User: The target is a YcnI-like domain-containing protein from Lichtheimiaceae.

Target sequence: MVSTTRRTGSLFALLGFMALATEAHVTFTTDETLPGVQLNTSLAVGHGCDGSPTVSLAVSVPENVTTVEPQEIPGWNLTLTHRNGNSGPISNFTWVGGPLDPASYQAFGVLIDVPNVDVSQNNVTLYFPTVQSCQNGTNQWVFQGAEADAEAANQDPAPALIITSTPKNASEESGHGNDHASGDDQSGAQQLFGLSAALVASAFGAAYQFLL

Starting nanobody, numbered sequentially: QVQLVESGGGSVQAGGSLRLSCAASGRTDIILWIAWFRQAPGKERENVAVITWDSGRTYYAESVKGRFTISRDNAKNTVYLQMNSLKPEDTAVYYCAAEPDVGKKDPDEDLGLYWGQGTQVTVSS

The predicted pose of the binder on its target:
Amino acid sequence: MVSTTRRTGSLFALLGFMALATEAHVTFTTDETLPGVQLNTSLAVGHGCDGSPTVSLAVSVPENVTTVEPQEIPGWNLTLTHRNGNSGPISNFTWVGGPLDPASYQAFGVLIDVPNVDVSQNNVTLYFPTVQSCQNGTNQWVFQGAEADAEAANQDPAPALIITSTPKNASEESGHGNDHASGDDQSGAQQLFGLSAALVASAFGAAYQFLL
Amino acid sequence: QVQLVESGGGSVQAGGSLRLSCAASGRTDIILWIAWFRQAPGKERENVAVITWDSGRTYYAESVKGRFTISRDNAKNTVYLQMNSLKPEDTAVYYCAAEPDVGKKDPDEDLGLYWGQGTQVTVSS
């Protein structure tokens, strides 16, 4: 009995899958920053909820961030909630509307006044728990901790900002500016994991950071 | 959990008015805002109006500004949608939805929008 059969194509399928993998998490397009600055960044959203379109993106602001300025986006209503009634710091902001097709990508812009914390010994991470609600279903990006710990807990990580004295800039590939093929020279993704291309985590952050 | 029950739907002629109600119960202490959405046959569900739970600030889709008014009665935990100058294109199932505050939920409560069952509005020409 030798069923051998058919063992062809597997490798290509695997490589194709890895080359086409796209980030499903809701993350900041620029996620590293100096303390004490106003950061201009966006929350990147795609994929919907199991193929259902996104209708709401609700973001919780950590208490040590006193000022955020979320941007108006055509097709969405931006609602603000304050910690102390109508006049305190913003505690939550939500874009409601769309819908955003799960095959489409939207950056939701926000200016964040980064607290002036001491990072001389260790970086400080801020978490912005985010709930993505779809016409059917919900993704809860609310786990506060490292991504490996979120995965171990079978939970989805909250968008995070790392406050550091040495934030990464857009990668040295800035000359490509999606001029053509955005993300693509990232064709080199380190990850490829090891797999080919671009092997440092810069694939996502660099590209988004460059869009500032 | 939060439960939402809509009422007040029905049929009216173009140019008429209806008032929808959304009664909230359960953990209403965790609500950030209540919104009305609508879904016409063959179309995606779309937001119509939003009201923040504590402050009562209101937001509207462009297609309904000037015709619809969202309001809240805190004593009854009820949100209303007053719909005036109705048009045939306002025909849809209207849903209310509530967003819970992540920081106030109990550990085993789900996040995301809590939806009502919907109420039909039909505007005939």
């Amino acid at each position: 009995m030798v069923s051998t059969t058919r063992r062809t194509g597997s490798l290509f399928a695997l490589l194709g899958f890895m080359a086409l993998a796209t980030e499903a998490h809701v993350t900041f397009t620029t996620d590293e920053t100096l303390p004490g600055v106003q950061l201009n960044t966006s929350l990147a959203v795609g994929h919907g909820c199991d193929g259902s379109p996104t209708v709401s993106l609700a973001v919780s602001v950590p208490e040590n961030v006193t000022t955020v300025e979320p941007q108006e986006i055509p097709g969405w209503n931006l609602t603000l909630t304050h910690r102390n009634g109508n006049s305190g710091p913003i505690s939550n902001f939500t874009w409601v509307g769309g819908p955003l097709d799960p095959a489409s990508y939207q950056a939701f812009g926000v200016l964040i006044d980064v607290p002036n914390v001491d990072v001389s010994q260790n970086n400080v991470t801020l978490y912005f728990p985010t709930v993505q609600s779809c016409q059917n279903g919900t993704n809860q990006w609310v786990f506060q901790g490292a991504e490996a710990d979120a995965e171990a807990a079978n939970q989805d990580p909250a968008p995070a900002l790392i406050i550091t004295s040495t934030p990464k800039n857009a990668s040295e590939e800035s000359g490509h500016g999606n001029d053509h093929a955005s993300g693509d020279d990232q064709s080199g993704a380190q990850q490829l994991f090891g797999l080919s291309a671009a092997l440092v985590a810069s694939a996502f952050g660099a590209a988004y950071q460059f869009l500032l | 959990q939060v439960q939402l029950v809509e009422s007040g739907g029905g049929s009216v002629q173009a140019g008429g008015s209806l008032r929808l109600s959304c009664a909230a119960s359960g953990r209403t202490d965790i609500i950030l805002w209540i919104a009305w959405f609508r879904q016409a046959p063959g179309k995606e569900r779309e937001n119509v109006a939003v009201i923040t739970w504590d402050s009562g600030r209101t937001y509207y889709a462009e297609s309904v500004k000037g015709r619809f008014t969202i309001s809240r009665d805190n004593a009854k935990n009820t949100v209303y949608l007053q719909m005036n100058s109705l048009k045939p294109e306002d025909t849809a199932v209207y849903y209310c939805a509530a967003e819970p505050d992540v920081g106030k939920k109990d550990p085993d409560e789900d996040l995301g929008l809590y939806w009502g069952q919907g109420t039909q509005v039909t505007v005939s020409s």

All structures and binding outcomes here are predictions, with no measurements behind them.

What does T52F in the nanobody's CDR2 do?

Reply: It ranks far worse than the start. T52 only grazes target L80, and with F52 the nanobody cannot be placed reliably. The ring may be too bulky for this spot. The start remains the template, the design that substitutions are made on.

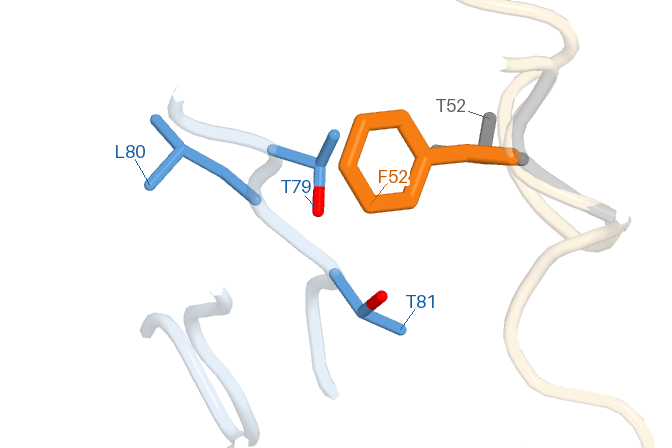
T52F laid onto the template's pose near target T79, L80 and T81, with the old side chain gray, the new one orange and target residues blue. Only one of the repeated predictions is pictured each time, with dashes for its possible hydrogen bonds; only those that persist from model to model count as bonds in the text.

User: What about G112D in CDR3?

Reply: The modelled interaction gets weaker, so glycine stays. G112 lightly brushes target V131, S133 and T138. D112 packs against and hydrogen-bonds to T138, but two other hydrogen bonds disappear: binder W33 to target T94, and the binder's L113 backbone to target S133. Making room for a side chain may shift the interface.

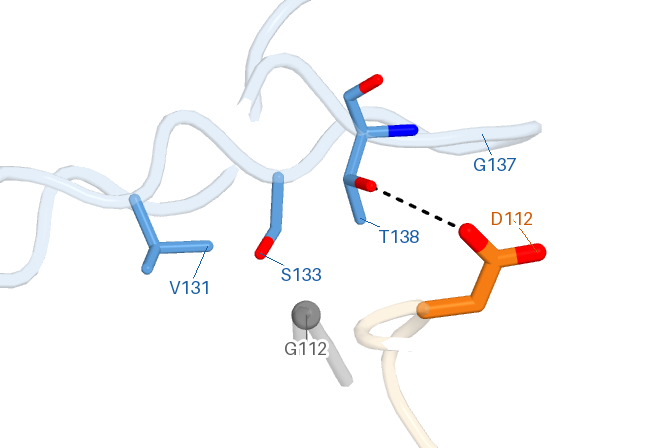
G112D beside target V131, S133 and T138.

User: How does R57F in CDR2 fare?

Reply: It ranks about the same, and the template keeps arginine. R57 hydrogen-bonds to the backbone of target N86, whereas F57 finds no lasting partner. That bond apparently contributes little.

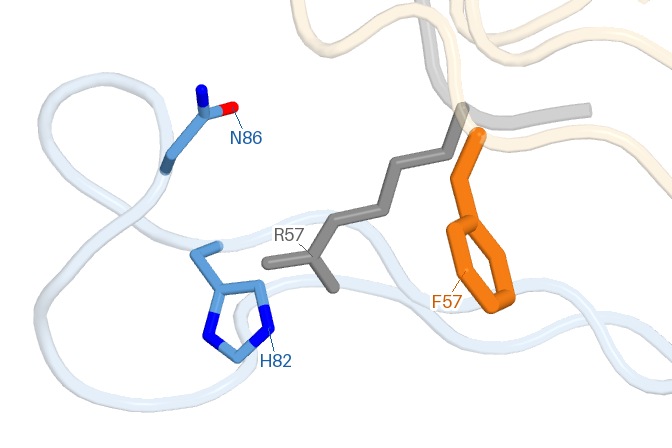
R57F with target H82 and N86.

User: And G112F?

Reply: It is predicted to destabilize the complex severely and is dropped. Glycine's light contacts give way to an uncertain binding arrangement. Since aspartate also ranks worse, this position probably needs glycine's small size or backbone flexibility.

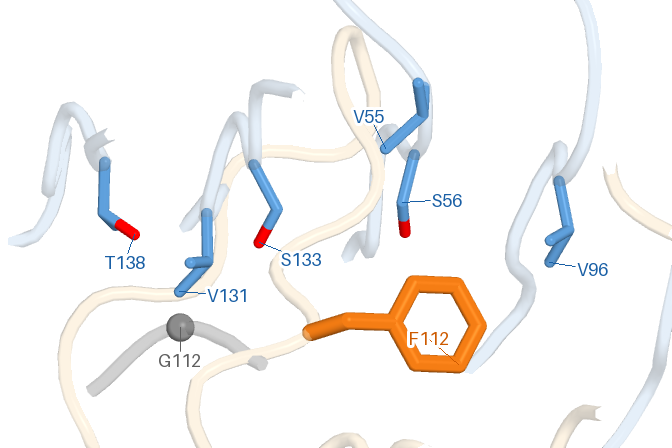
G112F laid onto the template's pose near target V131, S133 and T138.

User: What happens next door with L113Y?

Reply: This design is a much poorer predicted binder, so leucine stays. L113 rests against target S133 and hydrogen-bonds to it through its own backbone. Tyrosine yields no dependable pose, perhaps because its larger, rigid side chain prevents that close approach.

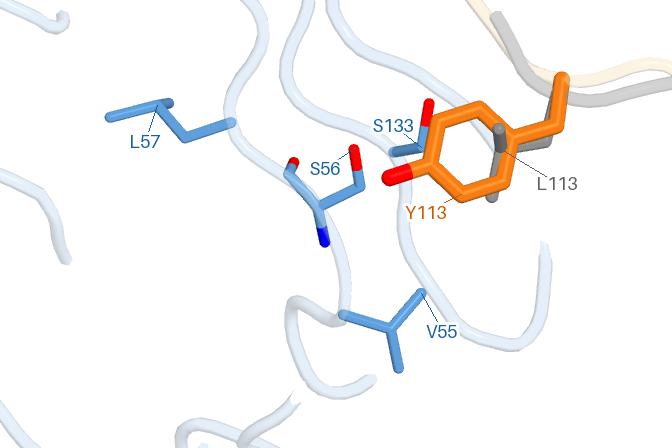
L113Y laid onto the template's pose near target V55, S56 and S133.

User: What does L111S do in the same loop?

Reply: Predicted binding is essentially unchanged, as is the template. L111 lies against target V131, Q140 and V142. Serine keeps only Q140 but adds a hydrogen bond to it, which may offset the lost hydrophobic contact.

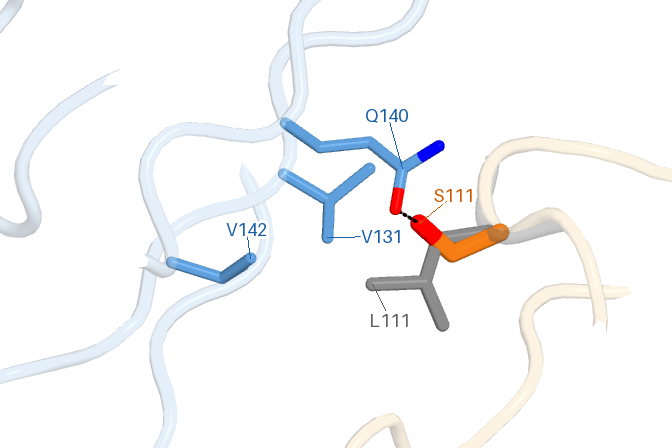
L111S with target V131, Q140 and V142.

User: How about W33F in CDR1 together with V102I in CDR3?

Reply: The pair is predicted to improve binding and becomes the template. F33 gives up tryptophan's hydrogen bond to target T94, still packs against T94 and V96, and adds T79. Where V102 only skims target S60, P129 and V131, the longer I102 sits against all three and T130.

Elsewhere, binder L113 gains target S56 and binder W115 gains target V55, while binder V50 leaves target T79. Closer nonpolar packing across the target's strands is a plausible cause, but neither substitution can be credited alone.

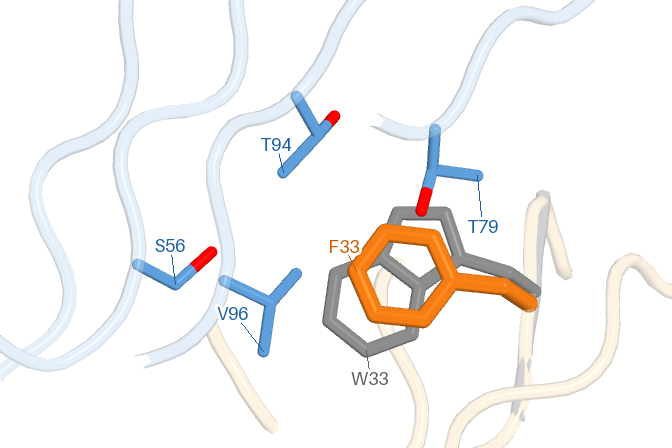
W33F with target T79, T94 and V96.

User: What follows from I102F?

Reply: It ranks worse than the new template, so isoleucine stays. F102 keeps isoleucine's partners and adds target A58, but binder E99 loses its contact with A58 and its hydrogen bond to target S56. The ring seems to crowd out a neighbor in its own loop.

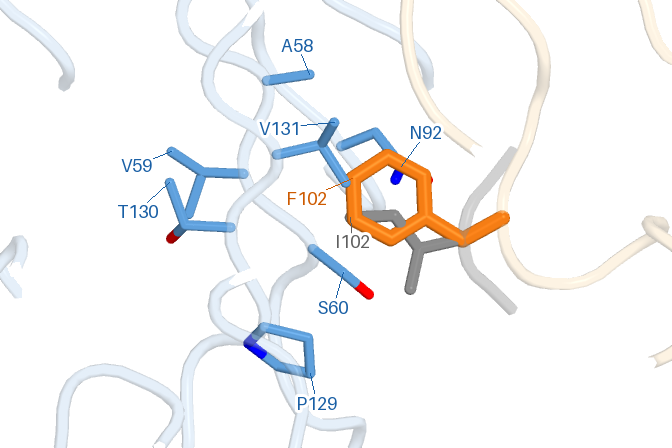
I102F with target A58, S60, P129 and V131.

User: What about Y59I in CDR2 combined with L111T?

Reply: Together they are predicted to impair binding greatly, and neither is kept. In the template, Y59 covers target N77, L78 and T79, and L111 meets target V131 and Q140. The variant has no reliable pose to compare. The earlier tolerance of serine at 111 casts suspicion on Y59I, though the effects are not separated.

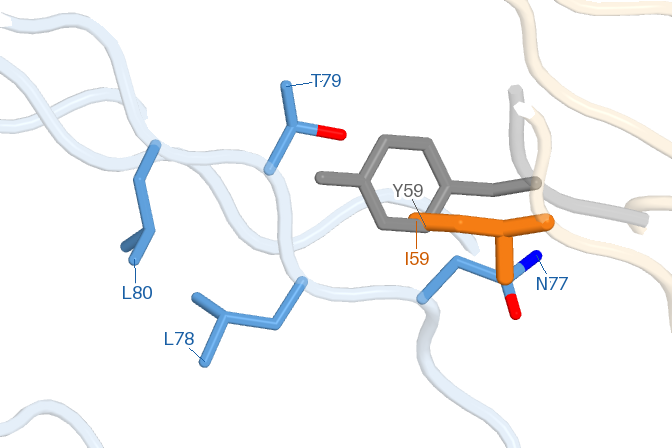
Y59I with target N77, L78 and T79.

User: And Y59V alone?

Reply: It is a poorer predicted binder, so tyrosine stays. Valine reaches target N77 but loses L78 and T79. Binder V50 picks up T79, while binder I102 loses target S60 and T130. A short, branched side chain probably cannot span this strand as the flat ring does.

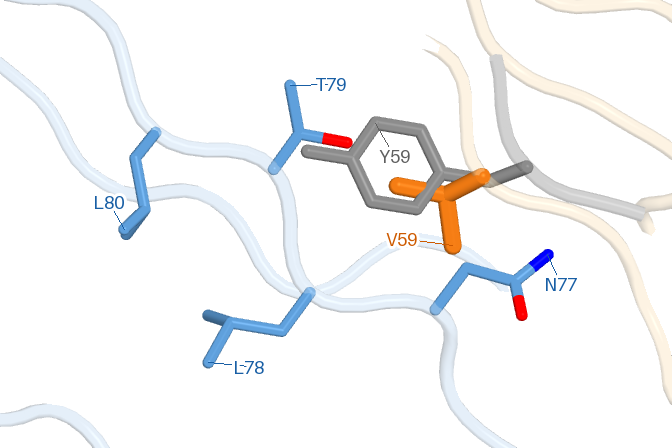
Y59V with target N77, L78 and T79.

User: What is the effect of L32D in CDR1?

Reply: The modelled interaction gets stronger, and D32 enters the template. Leucine's packing against target T81 and N92 is replaced by a hydrogen bond to T81. Binder D101 now hydrogen-bonds to target N92 and binder T52 settles against target T79, although binder I102 loses target T130. This polar patch appears to suit hydrogen-bonding partners better than a hydrophobic side chain.

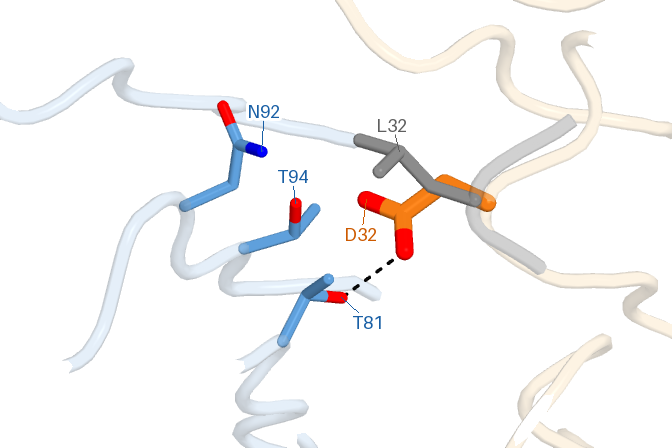
L32D with target T81, N92 and T94.

User: How do E99Y and D101K fare together in CDR3?

Reply: The design ranks far worse, and the template stands. E99 hydrogen-bonds to target S56 and touches A58, while D101 hydrogen-bonds to target N92. With both replaced, no trustworthy pose emerges. Bulk at 99, charge reversal at 101, or both could be responsible.

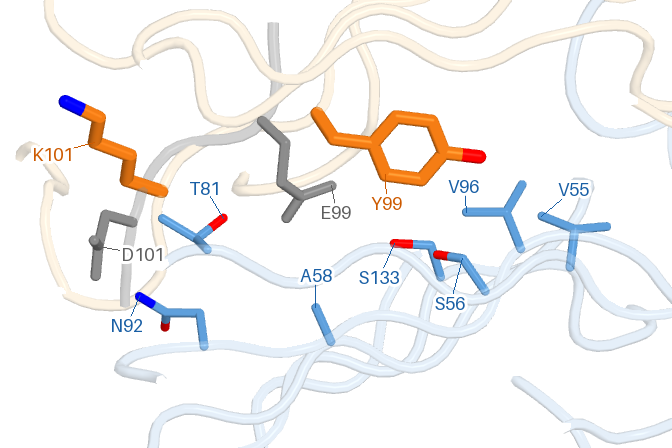
E99Y and D101K with target S56, A58, T81 and N92.

User: What about E99Q?

Reply: It is predicted to stabilize the complex and is carried forward. Q99 keeps the hydrogen bond to target S56 but loses the A58 contact. Backbone hydrogen bonds form from binder R45 to target Q135 and from binder L111 to target Q140, while binder Y59 loses target L78 and binder I102 loses target P129.

These mixed changes do not fully explain the gain. A neutral amide may be cheaper to bury against this uncharged surface than a carboxylate.

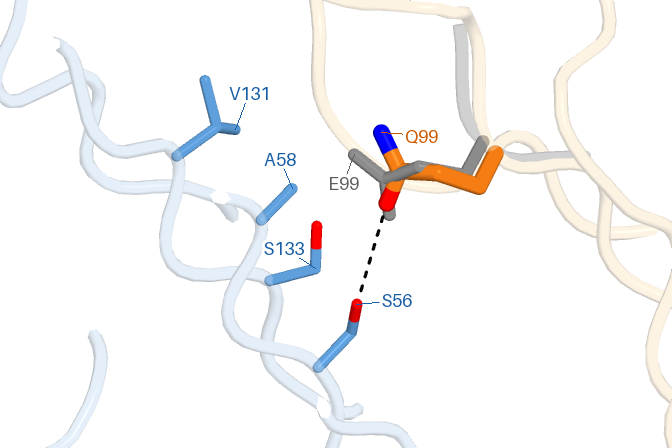
E99Q with target S56, A58, V131 and S133.

User: What does G103N in CDR3 change?

Reply: The ranking hardly moves, so the template keeps glycine. G103 has only glancing contact with target S60 and N92, whereas N103 hydrogen-bonds to target S60 and the S91 backbone. Those bonds may merely replace ones made with water.

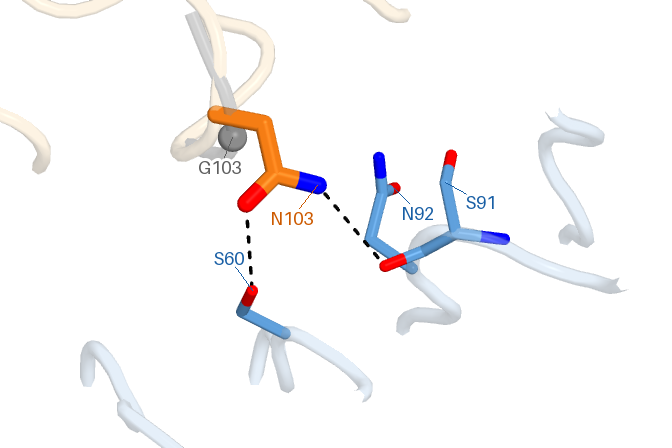
G103N with target S60, S91 and N92.

User: And E109K, also in CDR3?

Reply: Predicted binding stays level, and the substitution is not adopted. Glutamate and lysine both hydrogen-bond to target Q140 through their backbone, which probably explains why reversing the charge matters so little.

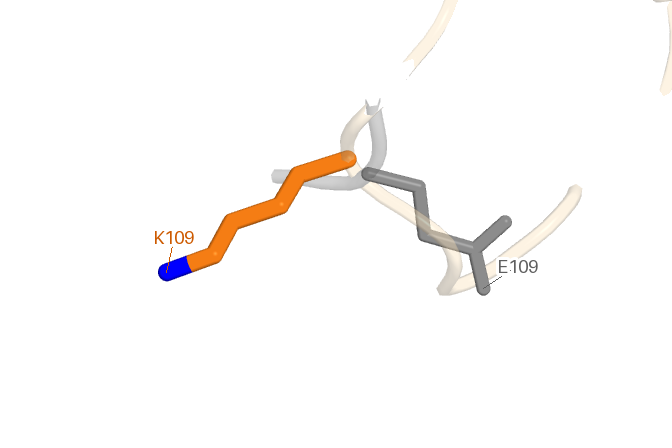
E109K, with no target residue close enough to be drawn.

User: Which design is best overall, and what does this target want from a binder?

Reply: The design carrying L32D, W33F, E99Q and V102I ranks best, far above the start, and its interface is predicted with confidence.

Its sequence is: QVQLVESGGGSVQAGGSLRLSCAASGRTDIIDFIAWFRQAPGKERENVAVITWDSGRTYYAESVKGRFTISRDNAKNTVYLQMNSLKPEDTAVYYCAAQPDIGKKDPDEDLGLYWGQGTQVTVSS

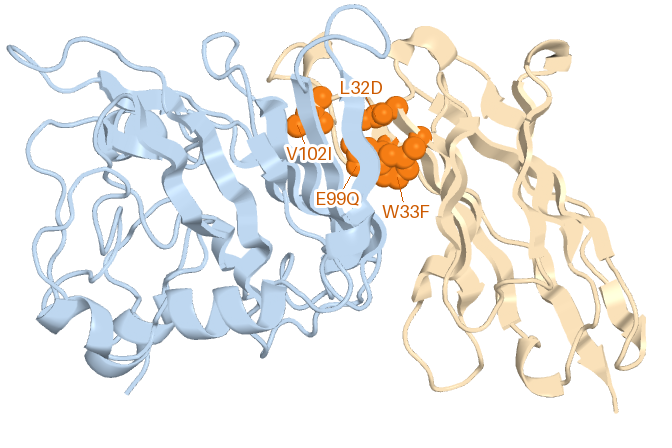
The final complex, with the target pale blue, the binder pale orange and side chains that differ from the start as orange spheres.

The predictions favor closely fitted packing across the target's strands. That means aromatic rings at binder 33 and 59, with phenylalanine over target T79, T94 and V96 and tyrosine along target N77 and T79. It also means isoleucine at 102, against target A58, V59, S60 and V131, and leucine at 113, against target S56 and S133. Framework residues F37, E44, R45, N47 and W115 add contacts, though no substitution tests them.

At polar spots, the predictions favor aspartate at binder 32 for target T81 and neutral glutamine at 99 for target S56, with binder D101 pairing with target N92. Binder positions 57, 103, 109 and 111 each tolerate the single substitution tried.

They disfavor aromatic bulk at binder 52, 102 and 113, replacing glycine at 112, shortening Y59, and combining E99Y with D101K. Added contacts alone do not make a better predicted binder, especially when they displace existing hydrogen bonds.